A nanobody against a grass ornithine cyclodeaminase

The target was an ornithine cyclodeaminase from the PACMAD clade of grasses. Its site combined helix, strand and loop residues into a small nonpolar patch with a charged rim.

Target sequence: MSSVISVNQLICPQTPKKPQTASAKAHLAALPSISRVLVWNRTRAKSAALVARLRESHPGLAVEEVDGNGMDEAVAAADVVSCATGSREPIVRGALLRPGAHLDLVGSFTPAMRECDDDALRRGRVFIDFEAAMEEAGELVGAVQRGVLRREDVAGTLSELAAGTVVGRRSDDEITVFKSVGTAVVDLLAAQLAYETHVAATKDAHA

Starting nanobody: QVQLVESGGGLVQPGRSLRLSCAASGYDLSKSYLAWYRQAPGKQRELVASIFSDGDTRYADSVKGRFTISRDNGKNTVYLQMNSLKPEDTAVYYCNVGFGRYWGQGTQVTVSS

Folding the sequences together gives this model.
Amino acid sequence: MSSVISVNQLICPQTPKKPQTASAKAHLAALPSISRVLVWNRTRAKSAALVARLRESHPGLAVEEVDGNGMDEAVAAADVVSCATGSREPIVRGALLRPGAHLDLVGSFTPAMRECDDDALRRGRVFIDFEAAMEEAGELVGAVQRGVLRREDVAGTLSELAAGTVVGRRSDDEITVFKSVGTAVVDLLAAQLAYETHVAATKDAHA
Amino acid sequence: QVQLVESGGGLVQPGRSLRLSCAASGYDLSKSYLAWYRQAPGKQRELVASIFSDGDTRYADSVKGRFTISRDNGKNTVYLQMNSLKPEDTAVYYCNVGFGRYWGQGTQVTVSS
């Protein structure tokens, strides 16, 4: 059984927009075992709108709105956490990620933006879409500056994963973190990575 | 106005069972996310068991096979059946409704010889 959280769709106009609906739909298309989606947004009207669209497009999917104060509890309940927000402050506390969880960070693409705290990077095996993420993503830039992460601690890029020259998830209980600063195609590939590692872990753990 | 009343905690010997209850007033539990959390001294509060609005349940690895969460809509109550208790289960147990929207006051469970 899998759960996905999408958070805040406001994107700075300096890069291609990554609408929250497109990211959630890409995960559902790539991860057919997802049967429940928890939707959180700081702005209640935006989460309600996404819930309505998901129920309409996927009538068999259990979709639940998470209250603005319920982010921590939703993270603790999720197998896959997908963040596509413009947040400048961490919204995902890495200490709350379940063993085997996947964290997908799509929204932050400037050093001033940040969707997770340092604990997510300490606990997770970290992948990036492009090397530019190390200079552009606030989660990574800040973590390097604070001594939490070194470049050599990043397990690989999306192209290295796709080429098979870097191993993805190494065990069912390993937490994985994917940071993207790129385009919608990158989001689809990230969803496939999450699908391949998470579906196996969820089925085994829930049996 | 919403009240969550937890009960069923106590002191028990290892290997025994307890059933915790959380009865709600002022709020209908029947379609809500419900969870039990616990906090041992010096540790962070951790999720123990949850039951989603569609009836699906999830458990922490440390309690799988021993604990069962359930709800009784007629009594507007959520339960945690705790079997084969171990000293490591010693904690204050909290009822949680709506992904942190409401919390109970907690009930102490102590597993000790």
């Amino acid at each position: 059984m899998s759960s996905v959280i999408s958070v805040n769709q406001l994107i700075c106009p300096q890069t291609p927009k990554k609408p929250q609906t497109a990211s959630a739909k890409a995960h559902l298309a790539a991860l057919p075992s997802i049967s429940r989606v928890l939707v959180w947004n700081r702005t209640r009207a935006k989460s309600a709108a996404l819930v309505a669209r998901l129920r309409e497009s996927h009538p068999g999917l259990a979709v639940e709105e998470v209250d603005g104060n319920g982010m921590d509890e939703a993270v603790a309940a999720a197998d896959v956490v997908s963040c596509a927000t413009g947040s400048r402050e961490p919204i995902v506390r890495g200490a709350l990620l379940r063993p085997g969880a996947h964290l997908d960070l799509v929204g932050s693409f400037t050093p001033a933006m940040r969707e997770c705290d340092d604990d997510a990077l300490r606990r997770g095996r970290v992948f990036i879409d492009f090397e530019a993420a190390m200079e552009e993503a606030g989660e990574l830039v800040g973590a390097v500056q604070r001594g939490v992460l070194r470049r050599e601690d990043v397990a690989g890029t999306l192209s290295e994963l796709a080429a098979g020259t870097v191993v993805g998830r190494r065990s069912d209980d390993e937490i994985t973190v994917f940071k993207s600063v790129g385009t919608a195609v990158v989001d689809l590939l990230a969803a496939q990575l999450a699908y391949e590692t998470h579906v196996a872990a969820t089925k085994d753990a829930h049996a | 106005q919403v009240q969550l009343v937890e009960s069923g905690g106590g002191l028990v010997q290892p290997g025994r069972s307890l059933r915790l209850s959380c009865a709600a007033s002022g709020y209908d539990l029947s379609k809500s996310y419900l969870a039990w959390y616990r906090q041992a001294p010096g540790k962070q509060r951790e999720l123990v068991a949850s039951i989603f609005s569609d009836g699906d349940t999830r458990y922490a690895d440390s309690v799988k096979g021993r604990f069962t969460i359930s709800r009784d809509n007629g009594k507007n109550t959520v339960y945690l059946q705790m079997n084969s208790l171990k000293p490591e289960d010693t904690a204050v147990y909290y009822c949680n409704v709506g992904f942190g929207r409401y919390w109970g006051q907690g009930t102490q469970v102590t597993v000790s010889s």

All structures and the interface scores behind each outcome were predicted by a model, and none was confirmed by experiment. Numbering is sequential along each chain and follows no antibody scheme.

At the start, binder F99 in CDR3 lay against target L38, V66, E73 and A74. In CDR2, binder F52 rested on target R36 and A77, binder D54 and D56 formed salt bridges with that arginine, and binder R58 paired with target D79. Binder Y33 also met target A77, while framework residues Y37, L47 and W103 leaned on the target helix at E73 and A76.

Round 1 tried L29I+G100K, which scored about level with the start and was not kept. Binder position 29 had no lasting contact with either side chain. The glycine at 100 had only grazed target E73, whereas the lysine formed a salt bridge with it, lay along target N69 and G70, and hydrogen-bonded to the N69 backbone. The pose shifted, and the backbones of binder Y33 and S53 gained hydrogen bonds to target E64. These added contacts brought no net predicted benefit, perhaps because exposed polar groups must give up water to pair.

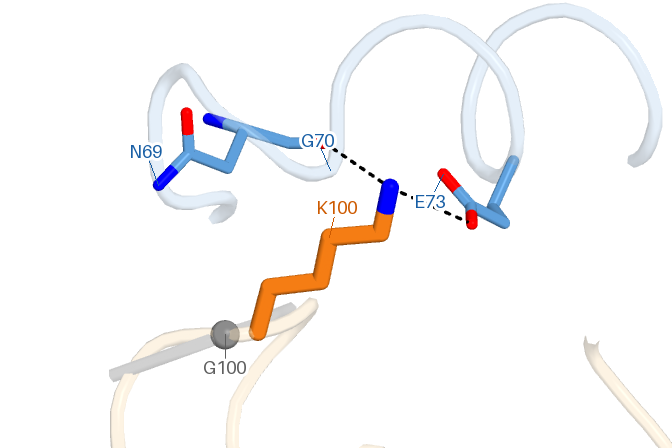
G100K is shown with the old residue in gray, the new in orange, and target N69, G70 and E73 in blue. Dashes in these pictures mark polar contacts in a single prediction; the description keeps to bonds found in a majority of the models.

In round 2, F52K+F99H was far inferior to the start by the score. The variant could not be placed reliably, so its new contacts were unknown. Both phenylalanines had covered nonpolar surface, one at target A77 and the other around target L38 and V66. Lysine and histidine probably suited those surfaces poorly, and the lysine may also have been repelled by target R36.

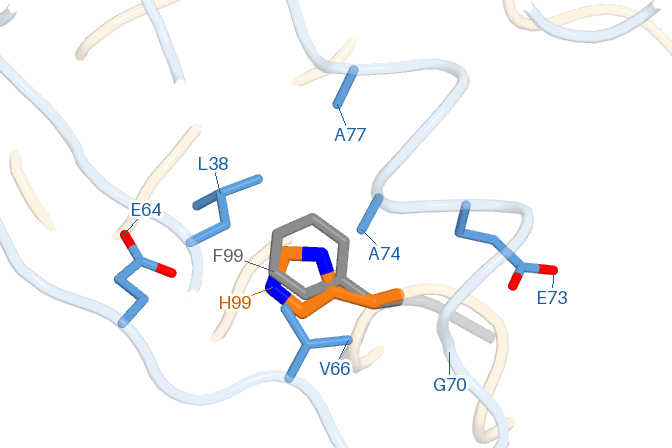
F99H is overlaid on the earlier pose with target L38, V66, E73 and A74.

Round 3 introduced D54L+D56N, and the score rated it far inferior to the start. No dependable pose emerged. Both aspartates had paired with target R36, and neither replacement carried a charge. Losing the two salt bridges together was a plausible cause, although the cost of each could not be separated.

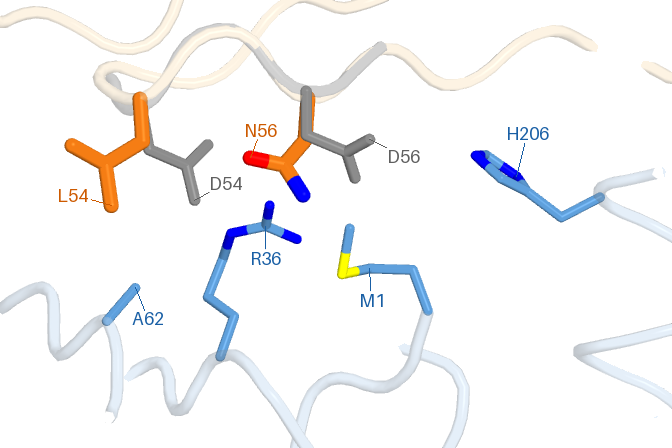
D54L+D56N is shown in the earlier pose with target R36 and A62.

G100K+R101G, in round 4, was far superior by the score and became the running best. The lysine now rested on target D67. Binder R101 had made no steady contact, and the glycine replacing it brushed target D67, N69 and G70. Binder F99 gained a main-chain hydrogen bond with the backbone of target D67 and reached target A77, while binder D54 added packing against target R36. Since G100K had brought no gain alongside L29I, the flexible glycine may have let CDR3 settle against the target loop, but neither mutation was tested alone.

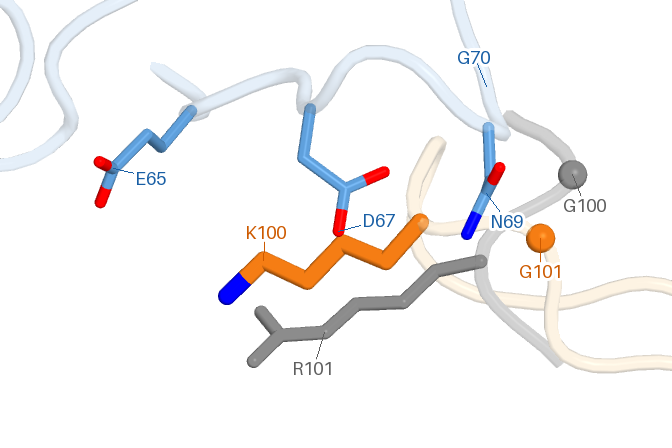
G100K+R101G appears with target E65, D67, N69 and G70.

Round 5 tested G98I+F99L, which proved far inferior to the running best by the score. Binder G98 had lightly touched target E65, next to the deeply engaged binder F99. With no trustworthy pose to inspect, two explanations remained open: isoleucine may have crowded the loop, or leucine may have failed to cover the surface that the flat ring had spanned.

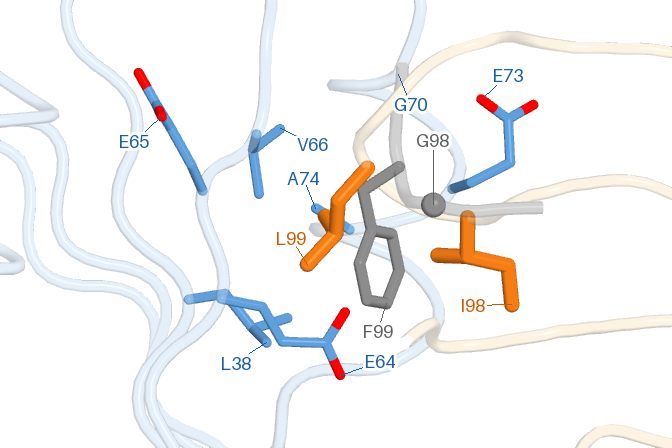
G98I+F99L is superimposed on the earlier pose with target L38, E65, V66 and A74.

By the score, S32D+D56K in round 6 was much inferior. Binder S32 had skimmed target E64, and binder D56 had paired with target R36. The mutations would have put an acid near an acid and a base near a base. Repulsion was therefore a reasonable inference, though the model gave no firm placement to support it.

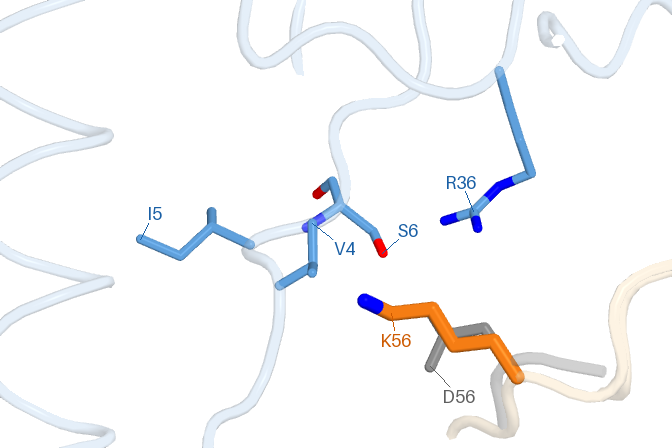
D56K is drawn in the earlier pose with target S6 and R36.

Round 7 combined R58Q+F99T and was inferior by a wide margin in the score, with its pose unresolved. Binder R58 had sat near the like charges of target R36 and R98, but had also bridged to target D79. Glutamine gave up the attraction along with the repulsion, and threonine was probably too small to replace the ring at binder position 99.

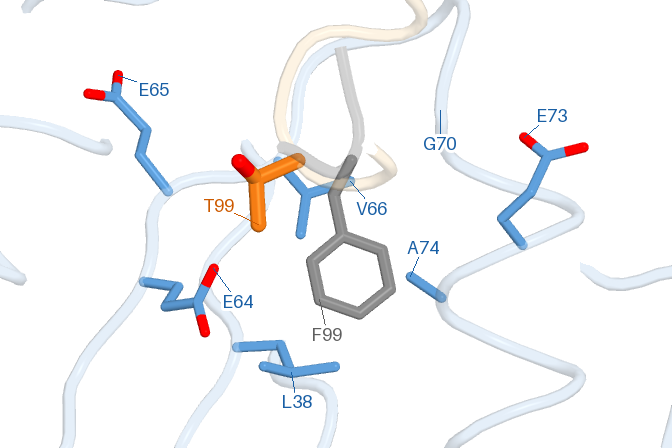
F99T is overlaid on the earlier pose with target L38, V66 and A74.

In round 8, L29I+D56F was superior by the score and was carried forward as the running best. Binder position 29 still made no steady contact. At position 56, phenylalanine lost the salt bridge to target R36 but kept the packing, while binder D54 still supplied a countercharge. Elsewhere, binder Y37 left target E73, and binder R58 was no longer close to the like charge of target R36. Aromatic rings lie well against arginine, which made D56F the likelier contributor, although an indirect effect of L29I could not be excluded.

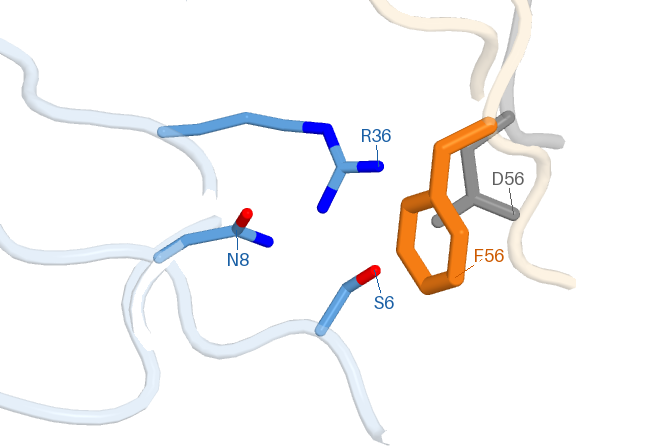
D56F appears with target S6, N8 and R36.

Round 9 brought F99N+G101H, far inferior by the score to the new running best. Its placement was uncertain. Asparagine would have offered a small polar amide to target L38 and V66, and histidine would have added bulk where the glycine had just reached target N69, G70 and E73. Either could have unseated CDR3.

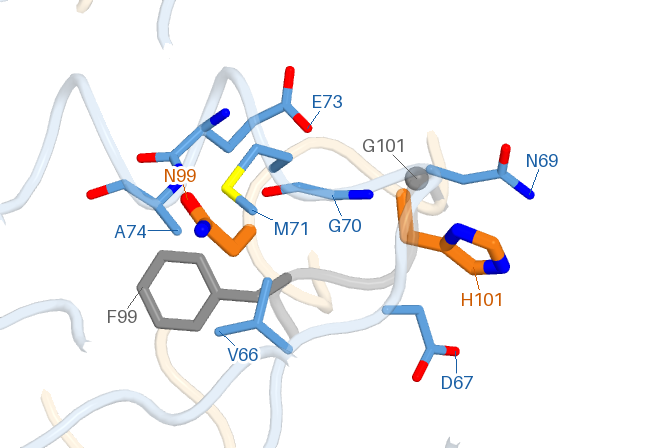
F99N+G101H is shown in the earlier pose with target V66, N69, G70 and E73.

The score placed round 10, D54E+G98N, as greatly inferior, and the model settled on no reliable pose. Glutamate preserved the charge that had paired with target R36, but its extra length may have spoiled the fit. Alternatively, the loop beside target E64 and E65 may have needed the small size of binder G98.

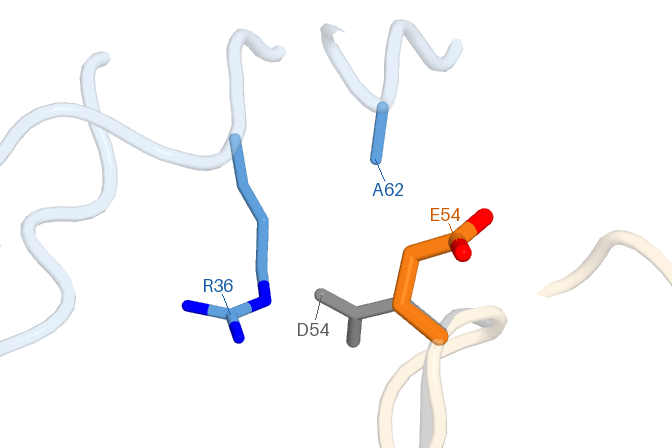
D54E is superimposed on the earlier pose with target R36 and A62.

R58Q+F99S followed in round 11 and came out far inferior by the score. In the running best, binder R58 hydrogen-bonded to the backbone of target A77 and lay against target R98, besides pairing with target D79. Glutamine could not keep that salt bridge, and serine at binder position 99 would have left most of the nonpolar patch uncovered. No credible pose showed which loss mattered more.

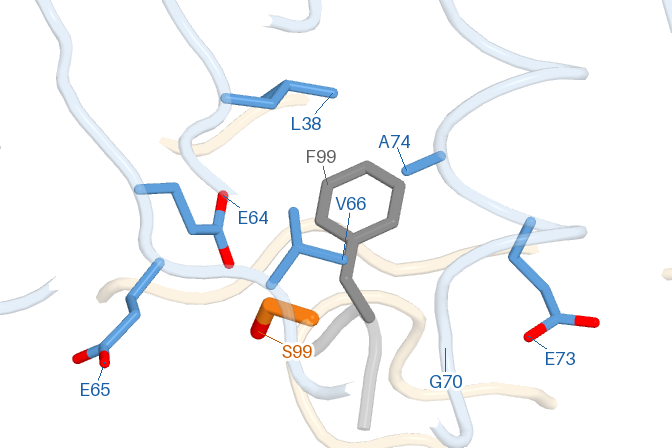
F99S is drawn in the earlier pose with target L38, V66, E73 and A74.

Round 12 made F99V+K100L, a pair much inferior by the score and without a secure placement. Valine was nonpolar but lacked the reach of phenylalanine. Leucine removed the positive charge that had rested by target D67, which may have suited this acidic stretch even without a salt bridge.

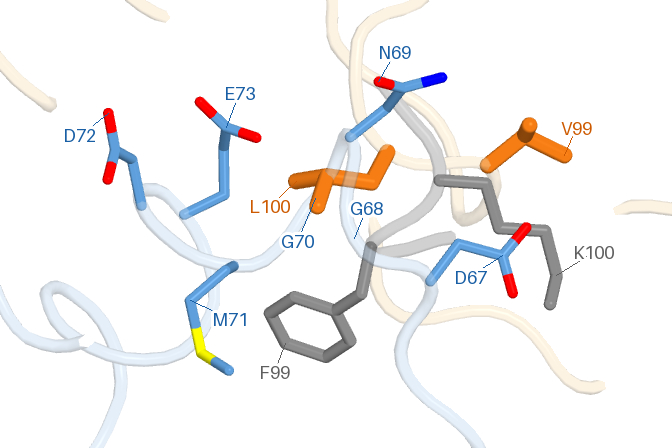
F99V+K100L is overlaid on the earlier pose with target D67, N69, G70 and E73.

With K31Y+F99I, round 13 was far inferior by the score. Binder K31 had made only glancing contact with target E64, whereas binder F99 had spanned the center of the site. The new contacts could not be assigned with confidence. Taken with the leucine and valine variants, the result suggested that nonpolar character alone was insufficient at position 99, though each variant carried a second mutation.

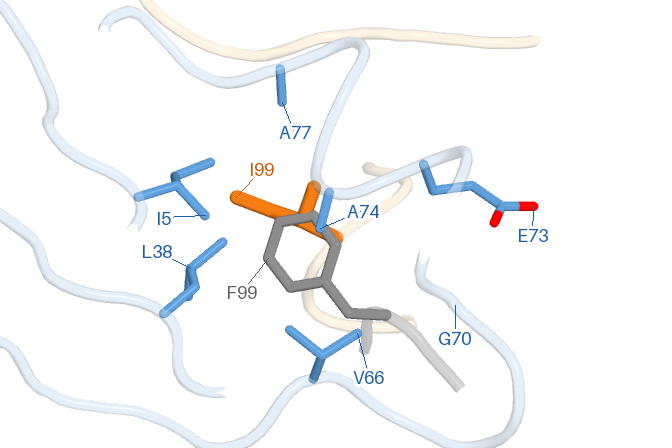
F99I appears with target L38, V66, A74 and A77.

In round 14, the score judged R58Y+G98N far inferior, and the pose was again in doubt. Tyrosine could not reproduce the arginine's charge pairing with target D79. Asparagine at binder position 98 may also have strained the loop beside target E64 and E65, as suspected in round 10.

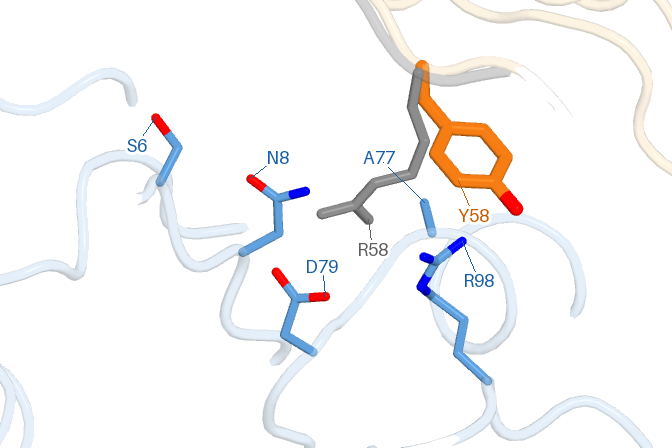
R58Y is shown in the earlier pose with target A77, D79 and R98.

Round 15 tested Y33V+F56S, which was greatly inferior by the score. Binder Y33 had lain against target A77 and made a backbone hydrogen bond to target E64, while binder F56 had covered target R36. No reliable pose was found, but exchanging both rings for small side chains probably removed useful packing at two places.

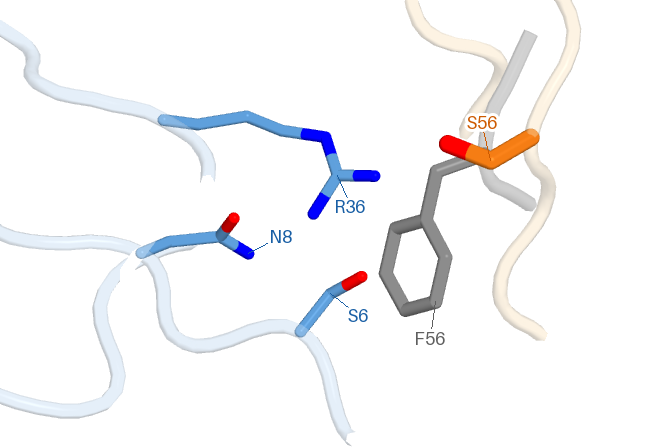
F56S is superimposed on the earlier pose with target S6, N8 and R36.

The best design overall came from round 8 and carried L29I+D56F+G100K+R101G. It was far superior to the start by the score, and its interface was predicted with confidence.

Final nanobody: QVQLVESGGGLVQPGRSLRLSCAASGYDISKSYLAWYRQAPGKQRELVASIFSDGFTRYADSVKGRFTISRDNGKNTVYLQMNSLKPEDTAVYYCNVGFKGYWGQGTQVTVSS

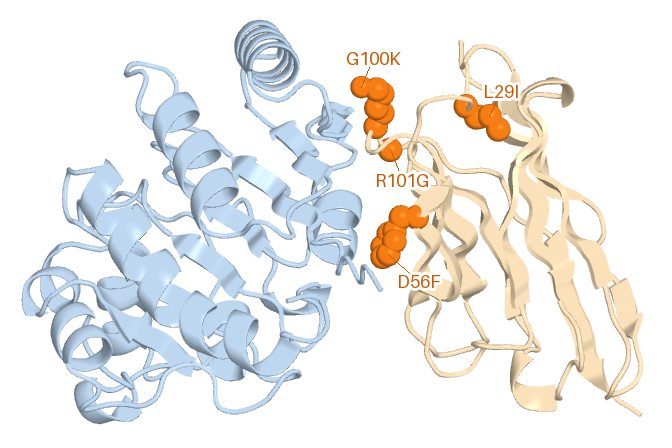
The final complex shows the target in pale blue and the binder in pale orange, with the side chains that differ from the start as orange spheres.

The predictions favored phenylalanine at binder position 99, covering target L38, V66, A74 and A77 with its backbone bonded to target D67. Around it they favored glycines at 98 and 101 and a lysine at 100. Target R36 was best met by a short acid at binder position 54 between aromatic rings at 52 and 56, and target D79 by an arginine at binder position 58. Binder Y33 and W103 completed the aromatic packing on the target helix, while I29 had no evident role at the interface.

Because mutations came in pairs, the cautions were inferences too. The predictions argued against smaller or more polar residues at binder position 99, added bulk at its nearby glycines, loss of the charge at 58, and removal of the other interface rings. They also disfavored facing target R36 with a lysine or leaving it without an acidic partner.